A tyrosine on a helix, just beyond a glycine-proline-glycine turn, marked the centre of this site on a bacterial protein containing a PadR transcription regulator N-terminal domain. The binder was an antibody Fv. All structures and changes in binding were computed, and none was checked by experiment.

Target: MAASTSKSDAPALTPAMHHILLALLEGDRHGYAIMQAIELISRGEMRLGPGTLYTSIKKLLDAKLIEETDERPDEDDERRRYYRLSSAGREAVLAETRRLSRLVAFAHKHARHAVLA

Starting Fv: VH: DVQLQESGPSLVKPSQTLSLTCSVTGDSVDRDFWSWIRKFPGNRLEYMGYVYNEENTYYNPSLKSRISITRDTSKNQYYLDLNSVTTEDTATYYCANDMLDYWGQGTLVTVSA VL: DIVLTQSPATLSVTPGNSVSLSCRASQSIDDVLHWYQQKSHESPRLLIKYASERASGIPSRFRGRGRGTRFRLSINSVETEDFGMYFCQQWLTDLYTFGGGTKLEIK

Structure prediction before any mutation:
């Protein structure tokens, strides 16, 4: 692939960033709960360390795809930060889903012979 | 409030295993990443690794063959085992949470014949 | 490994004056650099997250800046309680690394 700039100035979603957005679709979560959801969504294939996890969260906050929330569940955990999807974050998930759907459709159409071989 | 407290021997002989315990109060060990860090004489800090659960751990590559970090959620503790120590492992050992914003008070471990 | 180089090693200052501490990374770490203070017989205390965000309870006289490979911590109007060691730390990867530290001491 030729070295070229992205079409957009917004940062591209890394796999970690994408999984974090998916983890927040079902509700607000703090960091370890996000990691638990990622393990379930990925069926154990994605396990992030705290550095990668919180750096990815920071990038999503800076891009305004997620935001911090003061709302707490029943637990009294004042020291943990909770995150939720923004409206832009929800739109980013939808856009990524459409993109991946097109790639999957292309792969099925043109790689079908190789898979069946 | 979250508090972390290191415990274990202050003196270990070369070639032995250094074993330390971190006791956590005010939070649950199964709800975070938990780290070990050490400070050598001369004020050099070294990150040693973390444990999240039995299948998600990280060890500093310079220590990988000698280090094990484990947890016991029923006791709300996590542990450091460092095998085959030498005098170069003399340091103050700290336990800390994932963000490294809560630290134990530190425990000095001297490795000496 | 990402190497962090702090300078100067020692900085002598009279209370009331301002200082600036330097941390340089061997490769770009974007803004994923944190600053810690450690006084004698105490554990490290987080001061600045992500190069410029003050941690909870940290006075406004502490200010961080930088991105990429060059970072600075400024302390405006140093107070007697500010003397001690200052470390920069990166966690762009799971192998967190620390700078060698700057000792801030009374002149």

H: and L: mark the heavy and light chains, and unprefixed residues belong to the target. Numbering runs sequentially along each chain. At the start, that tyrosine, Y54, lay against H:D98, H:M99 and L:W91, while CDR-H1 faced Y32, R79 and R80. Each trial was compared with the parent, the best design up to that point.

Trial 1, H:N56Y in CDR-H2, was predicted to be damaging. The asparagine had only grazed E39, R47 and L48. The variant could not be placed reliably on the target, so the cause remained uncertain.

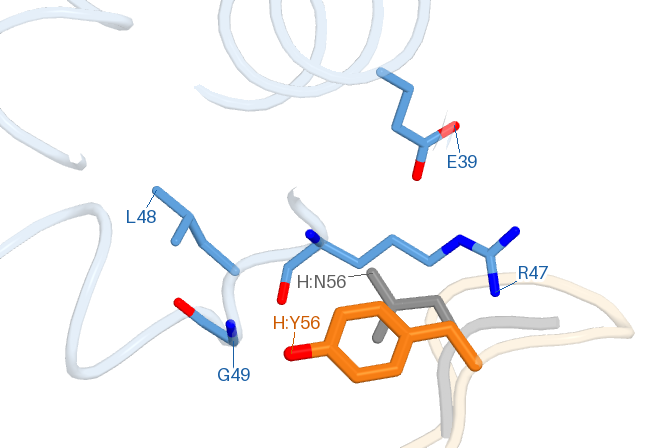
H:N56Y is overlaid on the parent's pose near E39, R47, L48 and G49, with the old side chain gray, the new one orange and target residues blue. The close-ups each come from a single predicted structure, whose polar contacts are dashed; the description keeps to bonds found in a majority of the models.

Trial 2 combined H:Y52F/H:E55R in the same loop and was predicted to be advantageous. H:F52 kept the tyrosine's contact with M35 and also reached Y32. The charge reversal exchanged a salt bridge to R47 for one to E39. Nearby, H:N53 gained a hydrogen bond to E39, and H:N56 one to the backbone of L48. The whole loop seemed better seated, though neither substitution could be credited alone. Both were carried forward.

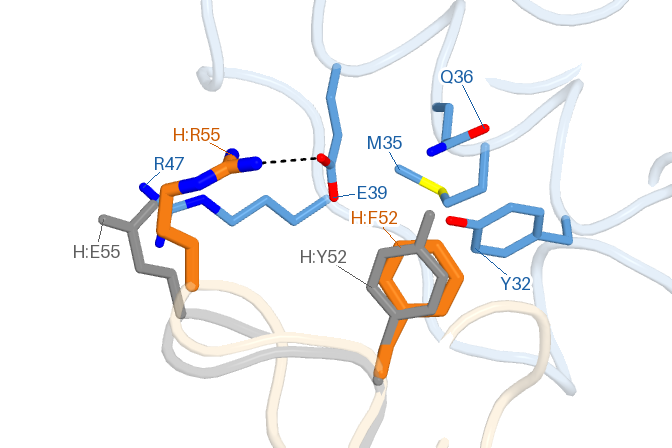
H:Y52F/H:E55R is shown with Y32, M35, E39 and R47.

Trial 3 repeated H:N56Y on the new parent, where it was predicted to be severely damaging. The asparagine had rested against R47 while bonding to the L48 backbone. A bulky ring may have suited that spot poorly, but again no trustworthy pose emerged.

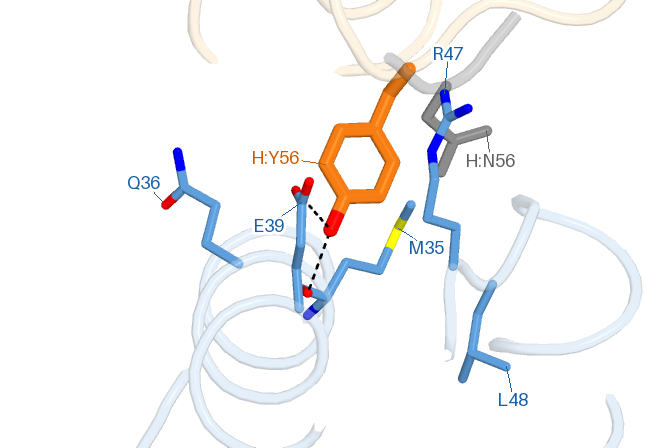
H:N56Y appears beside M35, E39, R47 and L48.

The reversion H:F52Y, in trial 4, was predicted to be damaging. The ring still touched M35 but lost Y32. Because the two side chains differ only by a hydroxyl, this suggested that a wholly nonpolar ring fitted better against the methionine and tyrosine.

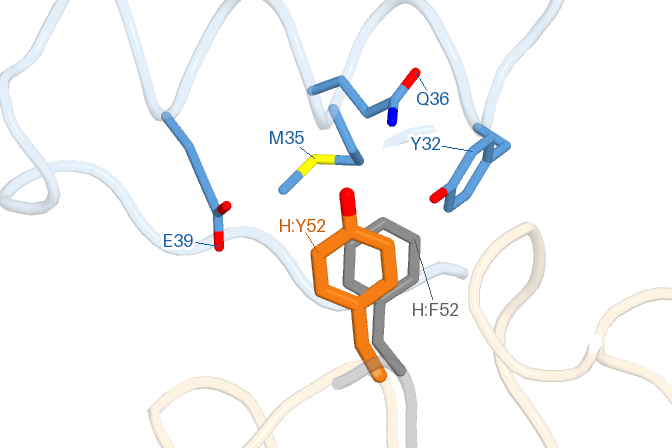
H:F52Y is drawn with Y32, M35, Q36 and E39.

Trial 5 placed H:R31S in CDR-H1, a change predicted to be damaging. Serine preserved the packing against Y32 and the backbone hydrogen bond to R80, and added another bond to R80. It lacked the length and charge for the salt bridge to D77, a loss that apparently went uncompensated.

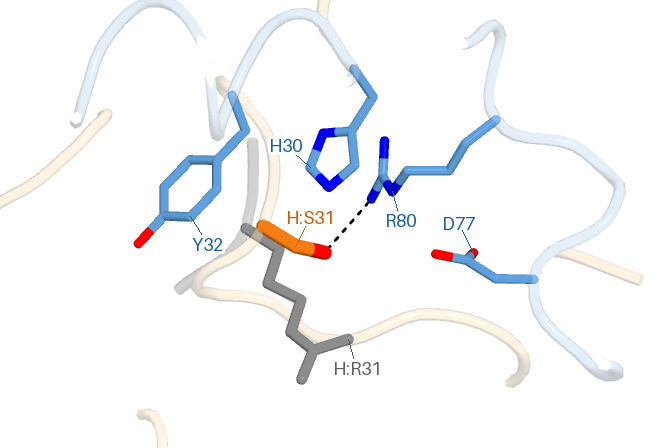
H:R31S is shown among H30, Y32, D77 and R80.

For trial 6, H:R31Y/L:W91F, the predicted effect was damaging. H:Y31 gave up the D77 salt bridge but lay against both Y32 and R80. In CDR-L3, tryptophan had covered P50, G51 and Y54, whereas the smaller phenylalanine reached only G51. That lost coverage was a plausible cause, although the two substitutions were not separated.

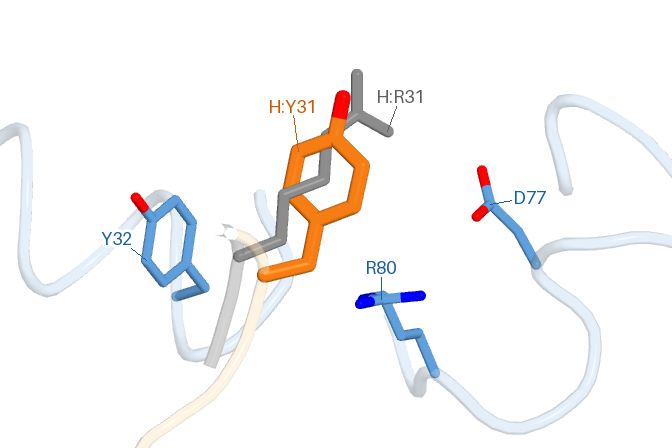
H:R31Y appears with Y32, D77 and R80.

Trial 7 introduced H:R31Y/H:D32F/L:D94N, which together were predicted to be advantageous. H:D32, paired with R79 and R80 in the starting model, only brushed Y32 in the parent. Phenylalanine there settled among G31, Y32, M35, L53 and Y54, a largely nonpolar patch better suited to a ring than to a carboxylate. H:Y31 again traded D77 for packing against R80, and L:N94 stayed peripheral. Elsewhere, H:F33 reached L48 and L:Y50 formed hydrogen bonds to T55. Filling the patch was the likeliest source of the gain, but it was not isolated. All three substitutions entered the parent.

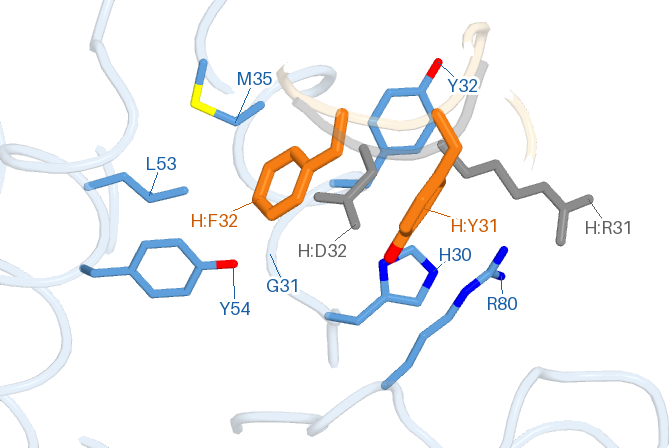
H:R31Y/H:D32F is shown with G31, Y32, M35, L53, Y54 and R80.

In trial 8, H:D98Y/L:D31W was predicted to be strongly damaging. In CDR-H3, H:Y98 still touched Y54 but lacked the aspartate's hydrogen bond to it. In CDR-L1, tryptophan leaned on K58 where there had been a salt bridge. The bonds from L:Y50 to T55 and from H:D27 to R79 also disappeared. Bulk seemed a poor replacement for these matched polar pairs.

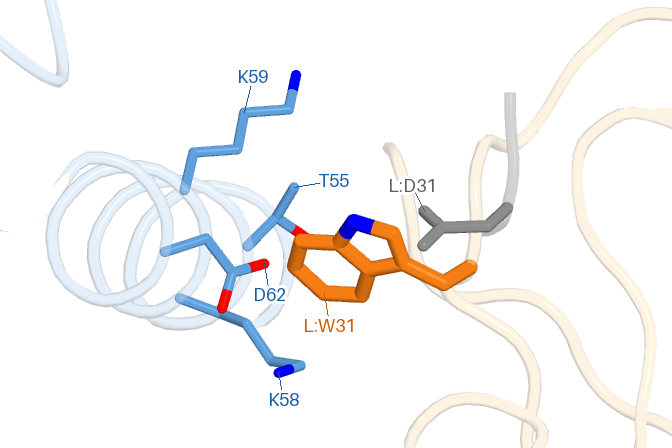
L:D31W is drawn beside T55, K58, K59 and D62.

Trial 9 tested H:F33W/L:N94L, and the prediction was severely damaging. The larger H:W33 left L48 and reached L53 and Y54, the very residues that H:F32 now lost, while H:Y31 came away from R80. L:L94 made little contact. The adjacent rings may have competed for the same space, so that one gained contacts at the other's expense.

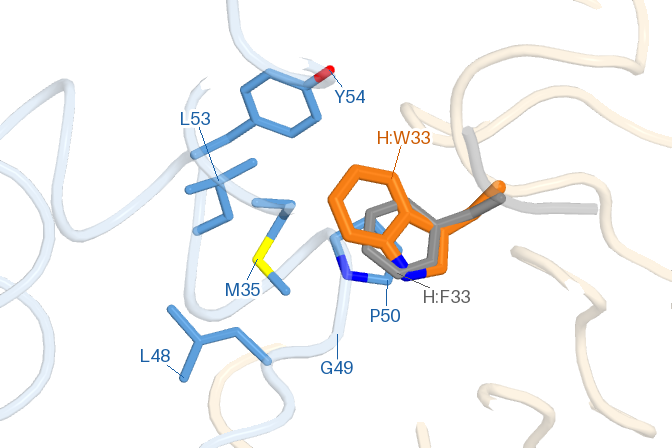
H:F33W appears with M35, L48, G49, P50, L53 and Y54.

H:Y31F/L:D30H, in trial 10, was predicted to be damaging. H:F31 retained Y32 and R80 and added the target's H30. The light-chain histidine lost the aspartate's faint contact with K59, and H:F33 slipped off L48. These small shifts did not clearly explain the result, though removing an acid near a lysine may have contributed.

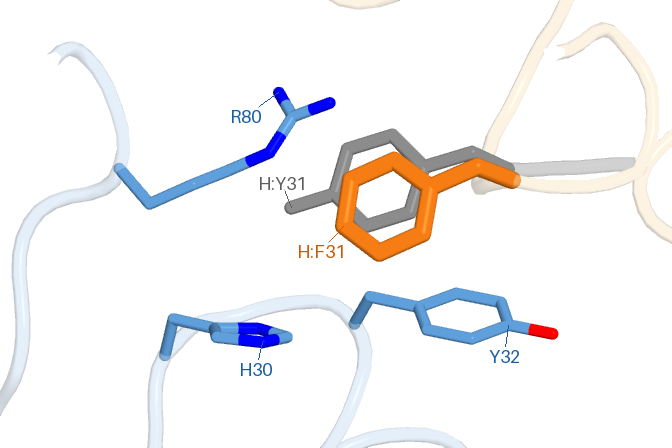
H:Y31F is shown against the target's H30, Y32 and R80.

Trial 11, with H:D98Y/L:E53V, was predicted to be damaging. This time H:Y98 left Y54 altogether, H:M99 lost it too, and L:Y50 no longer bonded to T55. The valine in CDR-L2 removed only a marginal contact with K58. Both trials containing H:D98Y thus pointed to the value of the aspartate's bond to Y54, although neither tested it alone.

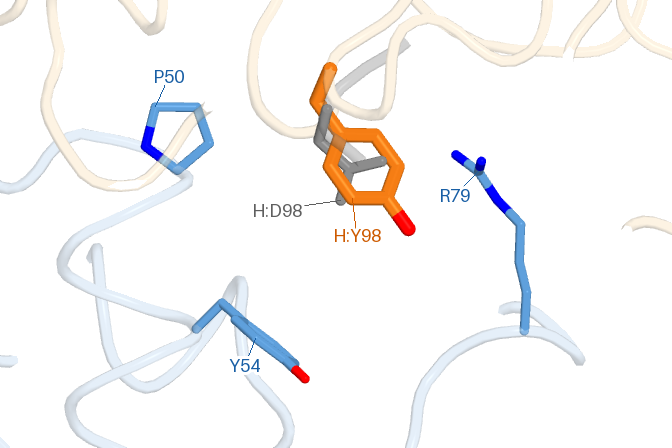
H:D98Y is drawn with P50, Y54 and R79.

Trial 12 brought H:D30G/H:F32Y/L:D31G, a set predicted to be damaging. H:Y32 abandoned the nonpolar patch and hydrogen-bonded to R80, perhaps because its hydroxyl was costly to bury. H:G30 lost a backbone hydrogen bond to the target's Y32, and L:G31 lost the salt bridge to K58, which paired with L:E53 instead. The T55 bonds were also missing. Glycines can loosen loops, so several causes were possible.

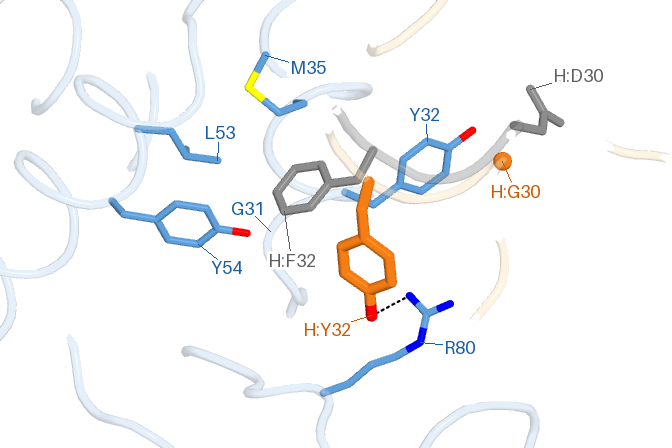
H:D30G/H:F32Y appears with G31, Y32, M35, L53, Y54 and R80.

When H:N56Y returned in trial 13, it was again predicted to be damaging. Here the model was interpretable: tyrosine kept the R47 and L48 contacts and added M35, but H:N53 and H:R55 both lost E39, and H:F33 lost L48. The ring appeared to disturb its neighbours, consistent with its poor showing on earlier parents.

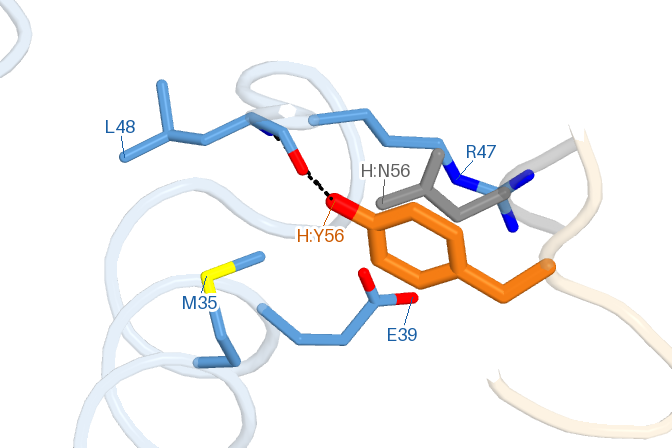
H:N56Y is shown near M35, E39, R47 and L48.

Trial 14, H:D27N/H:F32L, was predicted to be tolerated, with essentially no change, and the parent was retained. The framework-adjacent H:N27 in CDR-H1 gave up the salt bridge to R79, and leucine reached only G31 and Y32 within the patch. H:Y31 lost its packing, but H:D30 shifted from Y32 to R80 and R81, and H:F33 picked up L53. This rearrangement may have offset the losses.

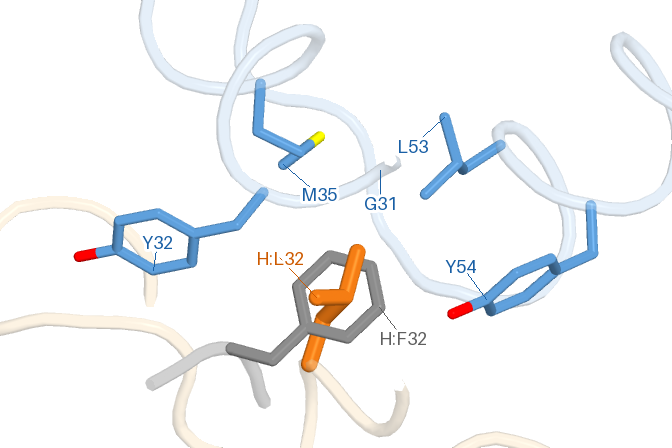
H:F32L is drawn among G31, Y32, M35, L53 and Y54.

In trial 15, H:M99E in CDR-H3 was predicted to be advantageous, and it was kept. Glutamate lay against Y54 as methionine had, while H:D27 lost its salt bridge to R79, so the contacts did not account for the gain. An added negative charge might have suited this arginine- and lysine-rich site, but no new salt bridge appeared.

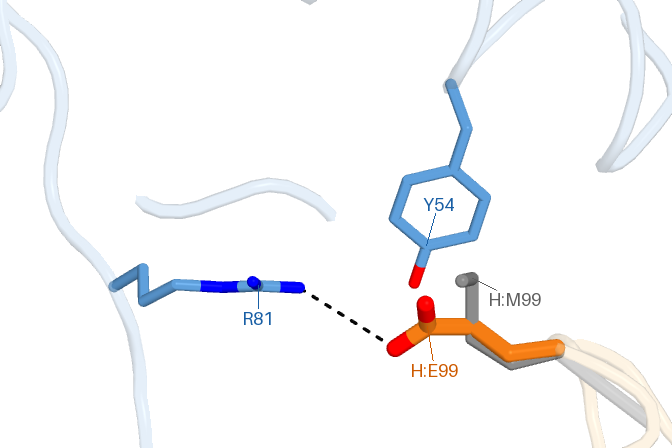
H:M99E appears beside Y54 and R81.

That variant was the best overall. It carried H:R31Y/H:D32F/H:Y52F/H:E55R/H:M99E/L:D94N and was predicted to bind far better than the starting Fv.

Final Fv: VH: DVQLQESGPSLVKPSQTLSLTCSVTGDSVDYFFWSWIRKFPGNRLEYMGYVFNERNTYYNPSLKSRISITRDTSKNQYYLDLNSVTTEDTATYYCANDELDYWGQGTLVTVSA VL: DIVLTQSPATLSVTPGNSVSLSCRASQSIDDVLHWYQQKSHESPRLLIKYASERASGIPSRFRGRGRGTRFRLSINSVETEDFGMYFCQQWLTNLYTFGGGTKLEIK

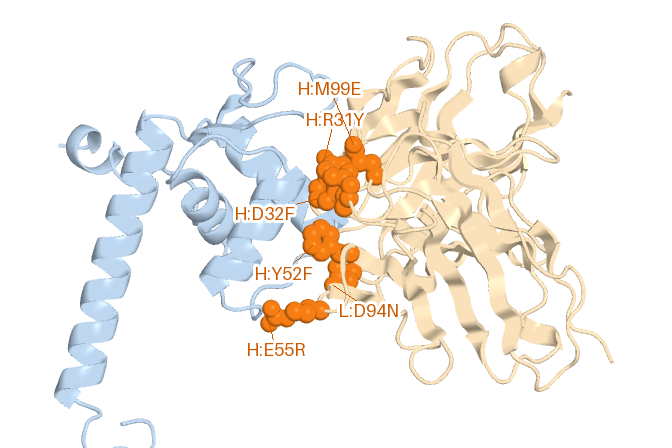
The final complex is shown with the target pale blue, the binder pale orange and the substituted side chains as orange spheres.

Against this target, the predictions favored a nonpolar core bordered by specific polar pairs. The core used a hydrophobic side chain at H:32 against G31, Y32, L53 and Y54, with phenylalanine retained and leucine tolerated in one combination. Around it, H:Y31 lay on Y32 and R80, H:F52 on Y32 and M35, and the rings of H:F33, H:Y50, L:W91 and L:Y96 covered the turn at P50. At the border, the favored design met E39 with H:N53 and the basic H:R55, the L48 backbone with the small amide H:N56, T55 with L:Y50, K58 with the acidic L:D31, and Y54 with the acids H:D98 and H:E99.

The predictions disfavored tyrosine at H:52 or H:56 and serine at H:31. With less certainty, since these came in combinations, they also argued against a hydroxyl on the H:32 ring, a larger ring at H:33, a smaller one at L:91, and giving up the aspartates that faced Y54 and K58.